# Reworking a minibinder against a Nostoc DUF2190 family protein

The target was a DUF2190 family protein from Nostoc.

Target sequence: MAISYQAQSTVAGVQRAPGYLTVTTAGSIAAGAKSVFIYNAGTKNGIVLGANIVPGQGLSWETTGNDTIGAIAYDPTKDAAATATGTTFWISSLS

Starting binder: DNIMKGAKLMVERKDAKDEGNVKEFNKAFEKFKGVFKDMDEVELIVSDEGILAILRSKNLIIRFYIN

Predicted starting complex, target first:
């Protein structure tokens, strides 16, 4: 029963409120993060790593050991067909 | 690509609550196959809320979901 608790908590002893940035412009999460979360909280498509992320769709990466996550390009302003959309991403990362 | 094919088969066989959710999951999952190519295993959790894929390798976990 406590399985997902360990996967969720990388810092012992404190329950943390989820923190995220609300992002409406294109950008990139710099390489070197230990975990990354991206979620399309808006109503239109956006792009993560060159592919559409539809409303309600999310991705997260979590690494262990000495591995880190490479750079992650995102763009909430258009879809993969280059149509202007204008959505909102929630983004969180931990180094 | 056995992980990609296996994940699609598992979703279809789980009798997902909404056929639309299965279609949207398969479409999105295919677009991210380059991101998932080095993963060793995939676990699928299908519920009323949507579909969650947990992909694992030695030092990396990727969670991919649609609701």
């Amino acid at each position: 029963m406590a399985i997902s608790y360990q996967a969720q908590s990388t810092v012992a002893g404190v329950q943390r409120a989820p923190g995220y940035l609300t992002v409406t412009t294109a950008g990139s999460i710099a390489a070197g993060a230990k975990s990354v979360f991206i979620y399309n909280a808006g109503t239109k498509n956006g792009i993560v790593l060159g592919a559409n992320i539809v409303p309600g769709q999310g991705l997260s990466w979590e690494t262990t050991g000495n591995d880190t996550i490479g750079a992650i390009a995102y763009d909430p302003t258009k879809d993969a067909a280059a149509t202007a959309t204008g959505t909102t991403f929630w983004i969180s990362s931990l180094s | 690509d056995n992980i990609m094919k296996g994940a699609k088969l598992m979703v279809e066989r789980k009798d997902a609550k909404d056929e639309g959710n299965v279609k949207e999951f398969n479409k999105a999952f295919e677009k991210f196959k380059g991101v998932f190519k080095d993963m060793d295993e995939v676990e699928l959790i299908v519920s009323d809320e949507g579909i969650l894929a947990i992909l694992r390798s030695k030092n990396l976990i990727i969670r991919f979901y649609i609701n």

Every structure and binding outcome described here was computed rather than measured.

## Mutant 1

When Phe32Tyr + Lys58Glu + Arg63Glu was applied to the starting binder, predicted binding went down. The binder's Phe32, in helix 2, had rested against target Ala51, Ile53 and Leu59, its Lys58 had grazed target Thr64, and its Arg63, in strand 3, had formed a salt bridge with target Glu62. The mutant could not be placed reliably. Repulsion between glutamates or a buried hydroxyl may have been responsible, and the starting design remained the current lead.

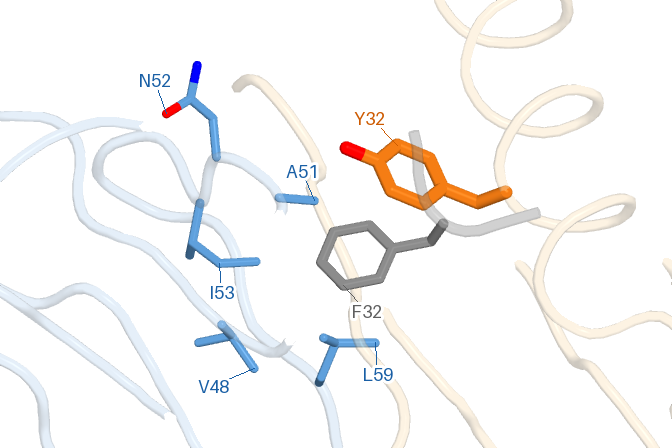
Phe32Tyr laid onto the earlier pose, with the old side chain gray, the new one orange, and target Val48, Ala51, Asn52, Ile53 and Leu59 blue. The close-ups each come from a single predicted structure, whose polar contacts are dashed; the description keeps to bonds found in a majority of the models.

## Mutant 2

Modelling placed Lys31Tyr + Ile61Trp above the current lead. In helix 2, binder Lys31 had only brushed target Ala51, whereas the tyrosine lay against Gly50 and Ala51 and hydrogen-bonded to the Gly50 backbone. In strand 3, the new tryptophan kept the backbone pairing with target Glu62 and reached Thr64. Binder Phe32 also met the target's own Trp61, while binder Phe64 left target Gln57. Either new ring could have helped by covering more surface, and both were carried forward.

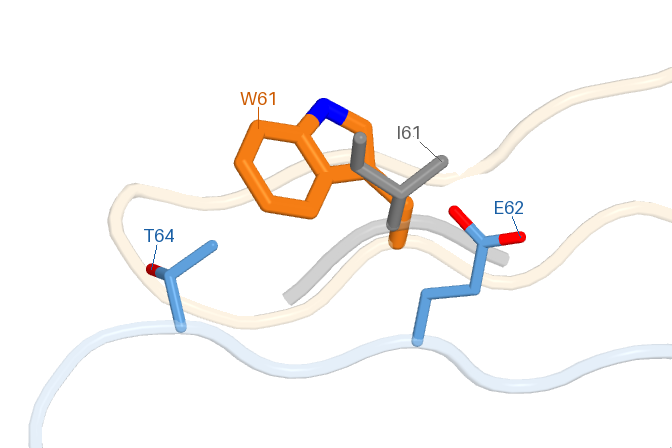
Ile61Trp beside target Glu62 and Thr64.

## Mutant 3

Predicted affinity for the Leu60Ser mutant fell sharply. Binder Leu60, in strand 3, had leaned on target Trp61, and with serine there no dependable pose emerged. A small polar side chain probably could not replace the leucine's hydrophobic cover over the indole ring. The leucine stayed.

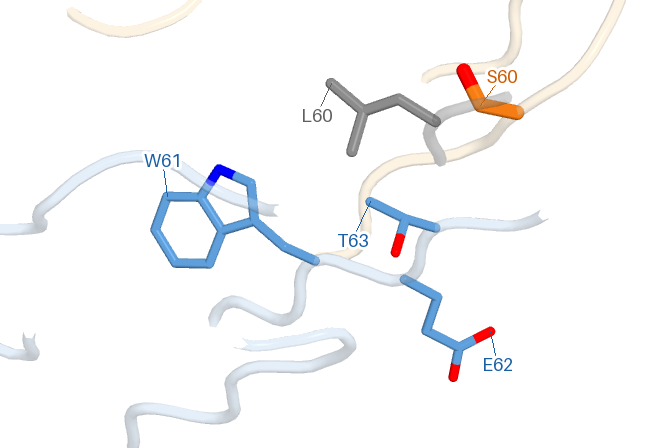
Leu60Ser superimposed on the earlier pose, with target Trp61, Glu62 and Thr63.

## Mutant 4

Phe36Met was predicted to be highly detrimental to binding relative to the current lead. Binder Phe36, in helix 2, made only glancing contact with target Trp61, yet the mutant had no convincing placement and was dropped. So light a contact did not explain the loss, though the ring may have braced the binder's own core.

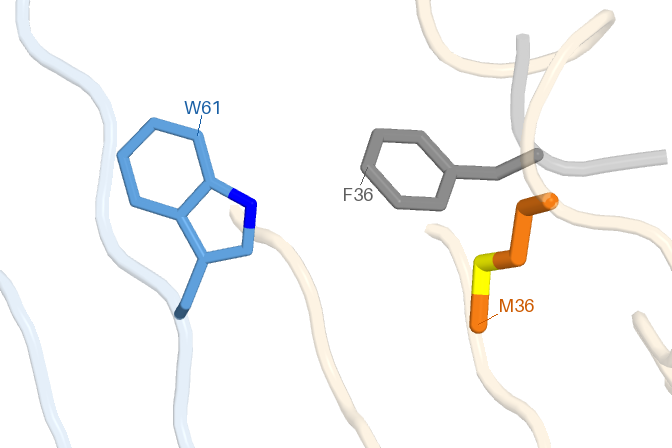
Phe36Met near target Trp61.

## Mutant 5

With Arg13Met + Trp61Ile + Asn67Ser on the binder, computed affinity rose far above that of the current lead. The binder's terminal Asn67 had hardly reached target Gly56, but serine paired with it backbone to backbone and also hydrogen-bonded to that backbone through its side chain. Binder position 61 returned to isoleucine, keeping its pairing with target Glu62 and giving up Thr64. Position 13, in helix 1, had no persistent target contact before or after.

The pose also shifted. Binder Asn21 and Glu24 left target Val54, and Glu24 lost its hydrogen bond to target Asn52. Helix 1 engaged instead, with Met4 on target Ala51, Val11 on target Val54 and the Ala7 backbone bonded to target Gln57. Longer strand pairing and the new helix contacts plausibly explained the gain, but no swap was isolated. All three were carried forward.

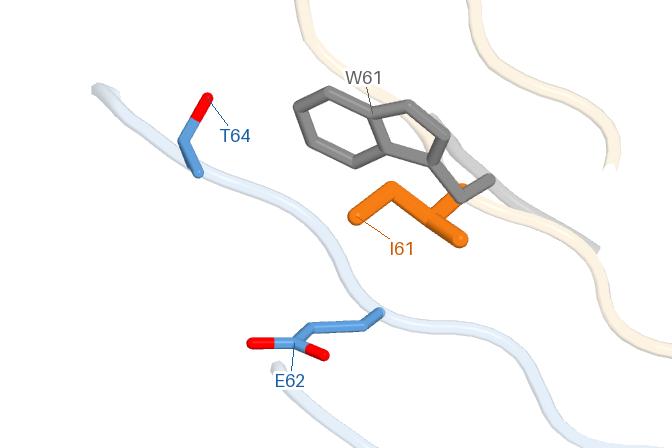
Trp61Ile beside target Glu62 and Thr64.

## Mutant 6

Once Ala7Ile + Met10Arg + Leu52Pro was introduced, predicted binding dropped steeply. In binder helix 1, Ala7 had bonded through its backbone to target Gln57, which Met10 only skimmed, while Leu52 in binder strand 2 had touched target Ile3. The mutant gave no trustworthy complex and was discarded. Proline, lacking an amide hydrogen, may have disrupted the strand, or isoleucine may have crowded the helix against the target.

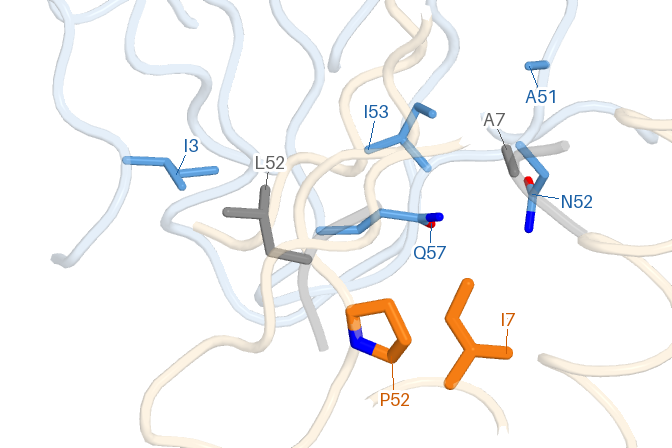
Ala7Ile and Leu52Pro laid onto the earlier pose, with target Ile3, Ala51, Asn52, Ile53 and Gln57.

## Mutant 7

The calculations put Asn59Ser + Leu60Ser + Arg63Asn far below the current lead. The binder's loop residue Asn59 had hydrogen-bonded to target Thr64 and Asp67, and its Leu60 had covered target Trp61. Binder Arg63 had touched target Tyr5, paired with Ser60 and bridged to Glu62. No clear binding mode survived. Leu60Ser had been very damaging alone and might have sufficed here, so the cost of the other swaps remained unknown.

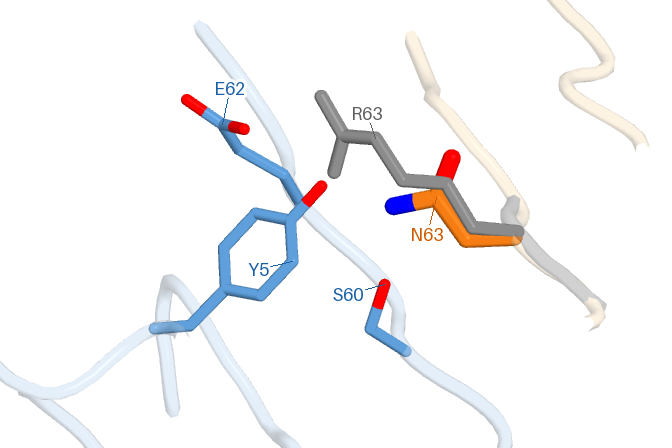
Arg63Asn overlaid on the earlier pose, with target Tyr5, Ser60 and Glu62.

## Mutant 8

Predicted affinity for the Asp1Ser mutant went up. The binder's N-terminal aspartate had made no lasting target contact, and serine only just reached target Leu49. That was too little to explain the gain, although removing a negative charge near a hydrophobic patch may have helped. This mutant became the current lead.

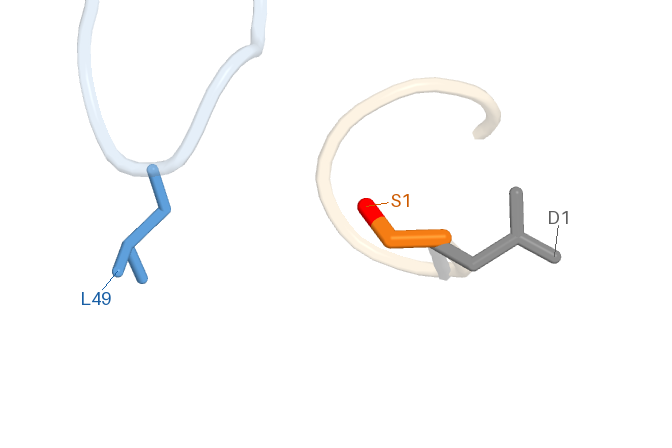
Asp1Ser near target Leu49.

## Mutant 9

Met4Glu + Leu52Lys + Arg63Ile was expected to harm binding severely. Binder Met4 had lain over target Gly50 and Ala51, binder Leu52 had by now settled against target Tyr5, and binder Arg63 had held the salt bridge to target Glu62. The mutant's position on the target was uncertain, and it was set aside. Charging either hydrophobic contact could have been costly, as could losing the salt bridge.

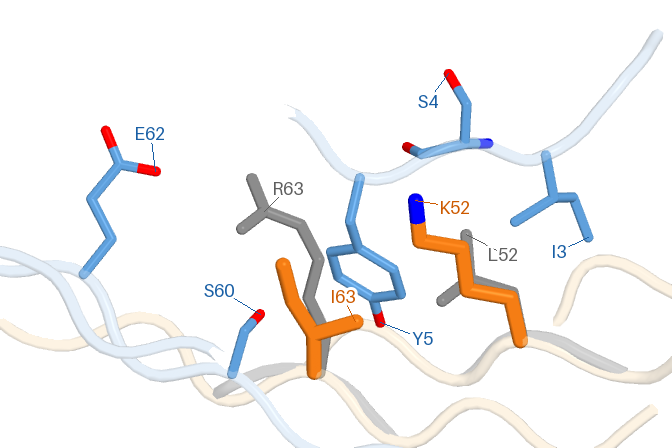
Arg63Ile and Leu52Lys laid onto the earlier pose, with target Ile3, Ser4, Tyr5, Ser60 and Glu62.

## Mutant 10

With Leu55Pro on the binder, modelled affinity decreased relative to the current lead. Neither residue at this strand 2 position made steady contact with the target, and binder Ile3 even gained contact with target Trp61. The interface therefore offered no explanation; proline more likely weakened the binder's own sheet. The swap was not kept.

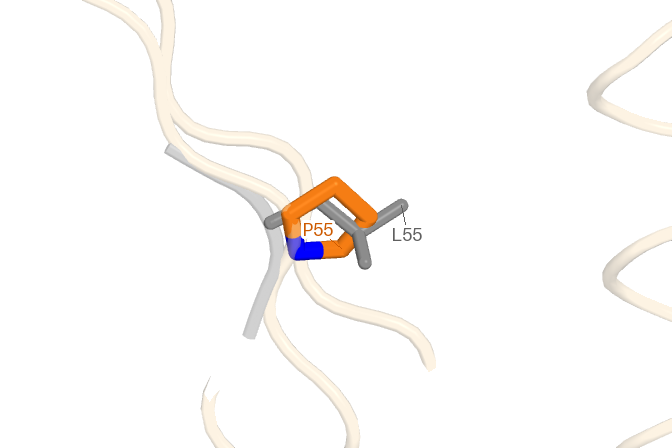
Leu55Pro, with no target residue close enough to draw.

## Mutant 11

When Asn2Gln was applied, predicted binding went up. This helix 1 position had no consistent contact with the target in either form, so the contacts did not account for the result. Glutamine generally suits a helix better than asparagine does, and may have steadied the turn carrying binder Ile3 and Met4. The swap joined the current lead.

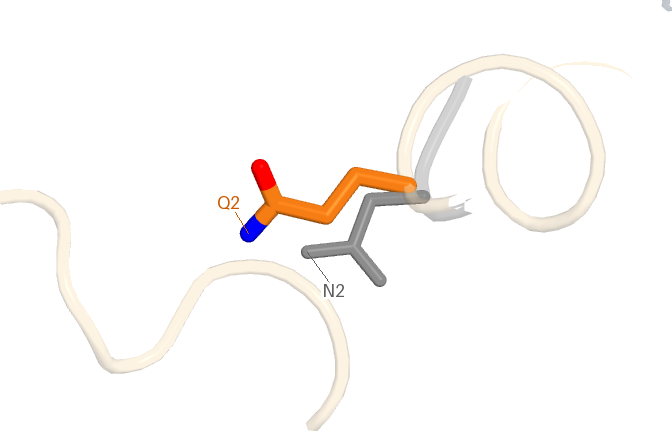
Asn2Gln, with no target residue near enough to show.

## Mutant 12

Modelling placed Ser67Glu about level with the current lead. At the binder's C terminus, glutamate preserved the backbone pairing with target Gly56. It traded serine's additional hydrogen bond there for packing against Gly56 and a hydrogen bond to target Tyr39. The gains and loss apparently balanced, and serine was retained.

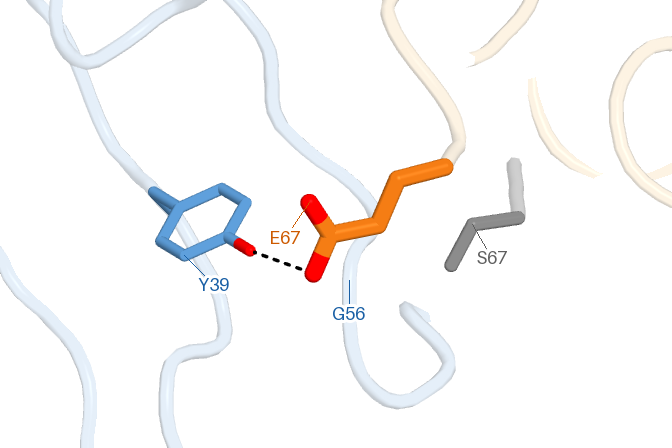
Ser67Glu with target Tyr39 and Gly56.

## Mutant 13

Predicted affinity for Ser1Met + Ala7Thr + Lys58Val fell a long way. Binder Ser1 and Lys58 had only grazed target Leu49 and Thr64, respectively, while the backbone of binder Ala7 had bonded to target Gln57. No reliable pose was found, and the current lead stood. A beta-branched residue may have fitted poorly at helical position 7, as suspected for isoleucine, but neither was tried alone.

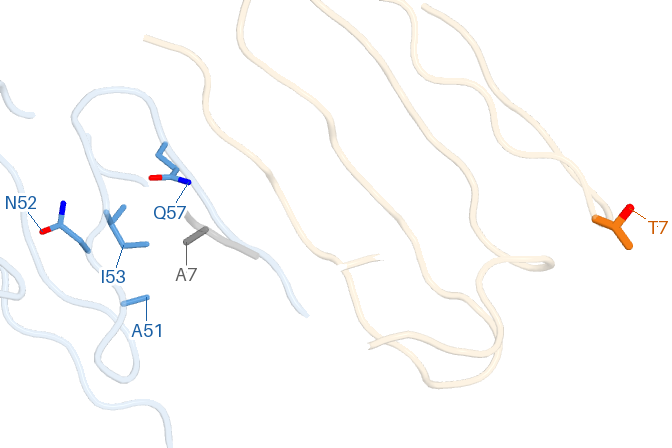
Ala7Thr superimposed on the earlier pose, with target Ala51, Asn52, Ile53 and Gln57.

## Mutant 14

Ala7Ser + Leu60Asn was predicted to be strongly detrimental to binding. Binder position 7 lost its bond to target Gln57, and binder Asn60 hydrogen-bonded to target Trp61 where leucine had packed against it. The pose shifted, taking binder Met4 off target Gly50 and Ala51, and binder Val11 off target Val54. The older contacts of binder Asn21 and Glu24, lost in mutant 5, returned. A polar bond seemed a poor substitute for covering the indole, though the loosening of helix 1 may have mattered too. Neither swap was kept.

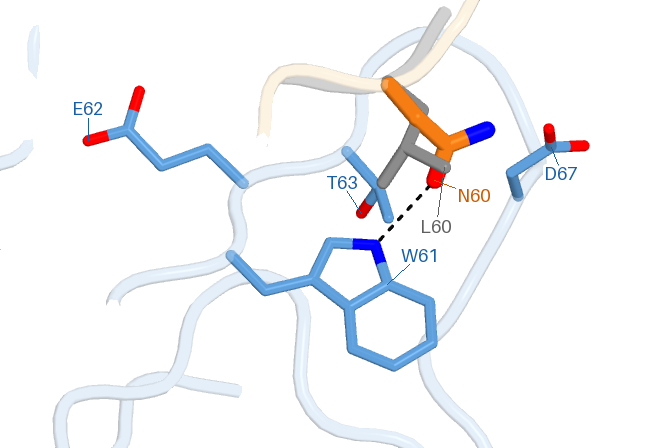
Leu60Asn among target Trp61, Glu62, Thr63 and Asp67.

## Mutant 15

With Leu60Ile + Ile66Gly on the binder, computed affinity sank far below that of the current lead. These strand 3 residues had packed against target Trp61 and Gln57, respectively, and the mutant could not be positioned with any certainty. Isoleucine kept the hydrophobicity but changed the shape, while glycine removed a side chain and probably loosened the strand. Either could have caused the loss, and both were dropped.

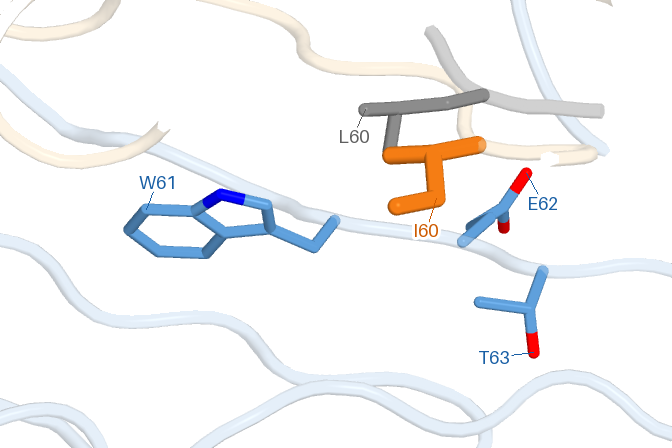
Leu60Ile beside target Trp61, Glu62 and Thr63.

## Mutant 16

When Ile3Ala was made in the binder, predicted binding fell drastically. This helix 1 isoleucine had nestled against target Leu49, and trimming it left no well-defined complex. Since alanine suits helices, the likelier cause was lost hydrophobic bulk at the interface. The isoleucine stayed.

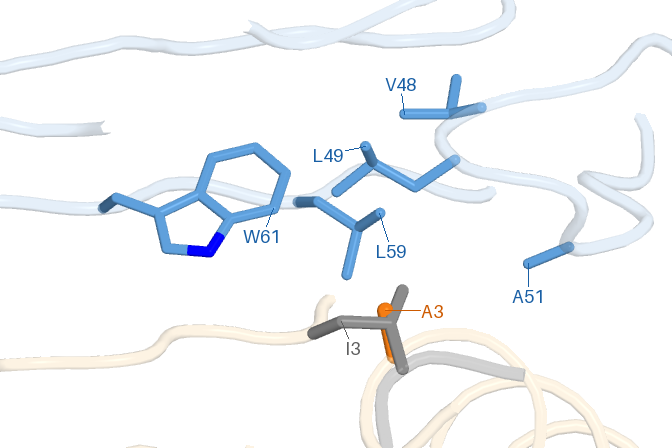
Ile3Ala laid onto the earlier pose, with target Val48, Leu49, Ala51, Leu59 and Trp61.

## Mutant 17

The calculations put Phe64Tyr roughly level with the current lead. Either ring at this position in binder strand 3 rested on target Leu59, and the hydroxyl found no new partner on the target. It appeared to be tolerated without adding anything, so phenylalanine was retained.

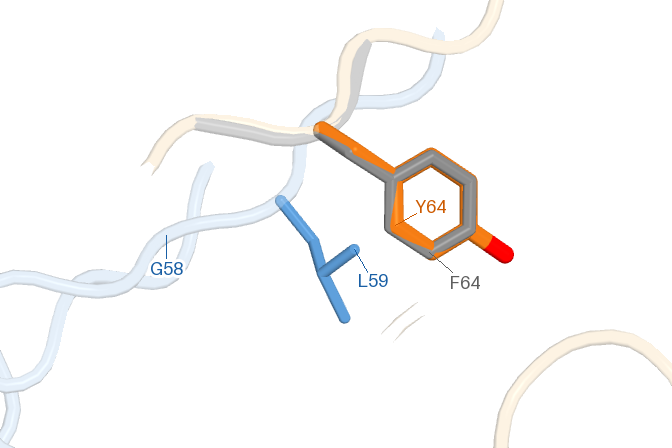
Phe64Tyr beside target Gly58 and Leu59.

## The best design and what the target wants

The best design was mutant 11, which carried Asp1Ser + Asn2Gln + Arg13Met + Lys31Tyr + Asn67Ser. It was predicted to bind far better than the starting design, and its interface was modelled with confidence.

Final binder: SQIMKGAKLMVEMKDAKDEGNVKEFNKAFEYFKGVFKDMDEVELIVSDEGILAILRSKNLIIRFYIS

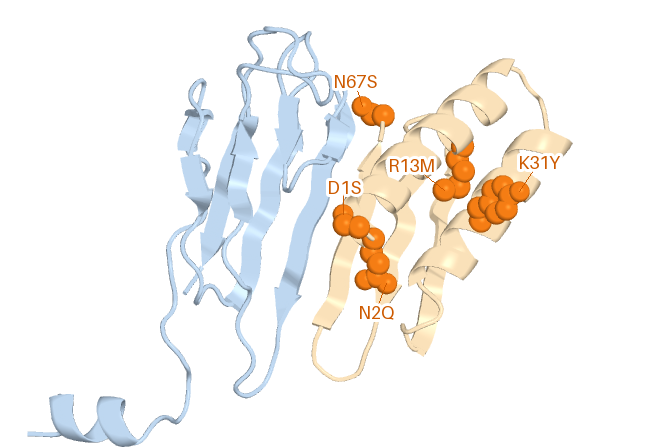
The whole final complex, with the target pale blue, the binder pale orange and side chains that differ from the start as orange spheres.

The predictions favored a binder that laid a strand along the target's own, with binder residues 59, 61, 63, 65 and 67 pairing backbone to backbone with target Thr64, Glu62, Ser60, Gly58 and Gly56. The clearest side-chain preference there was leucine at 60, which joined binder Ile62 against target Trp61. Position 64 accepted phenylalanine or tyrosine over target Leu59, and position 67 accepted serine or glutamate. The best binder also kept Asn59 bonded to target Thr64 and Asp67, Arg63 opposite target Glu62, Tyr65 on target Tyr39 and Ile66 on target Gln57, though none was tested alone.

Alongside that strand, the predictions favored helix 1 presenting hydrophobic Ile3, Met4 and Val11 to target Leu49, Gly50, Ala51 and Val54, probably with a small alanine at 7. They also preferred serine and glutamine at the binder's first two positions and phenylalanine at 36. They argued against shrinking binder Ile3, making position 60 polar or putting proline in strand 2, and, less certainly because the swaps came in groups, against charging positions 4 and 52 or giving up the salt bridge at 63.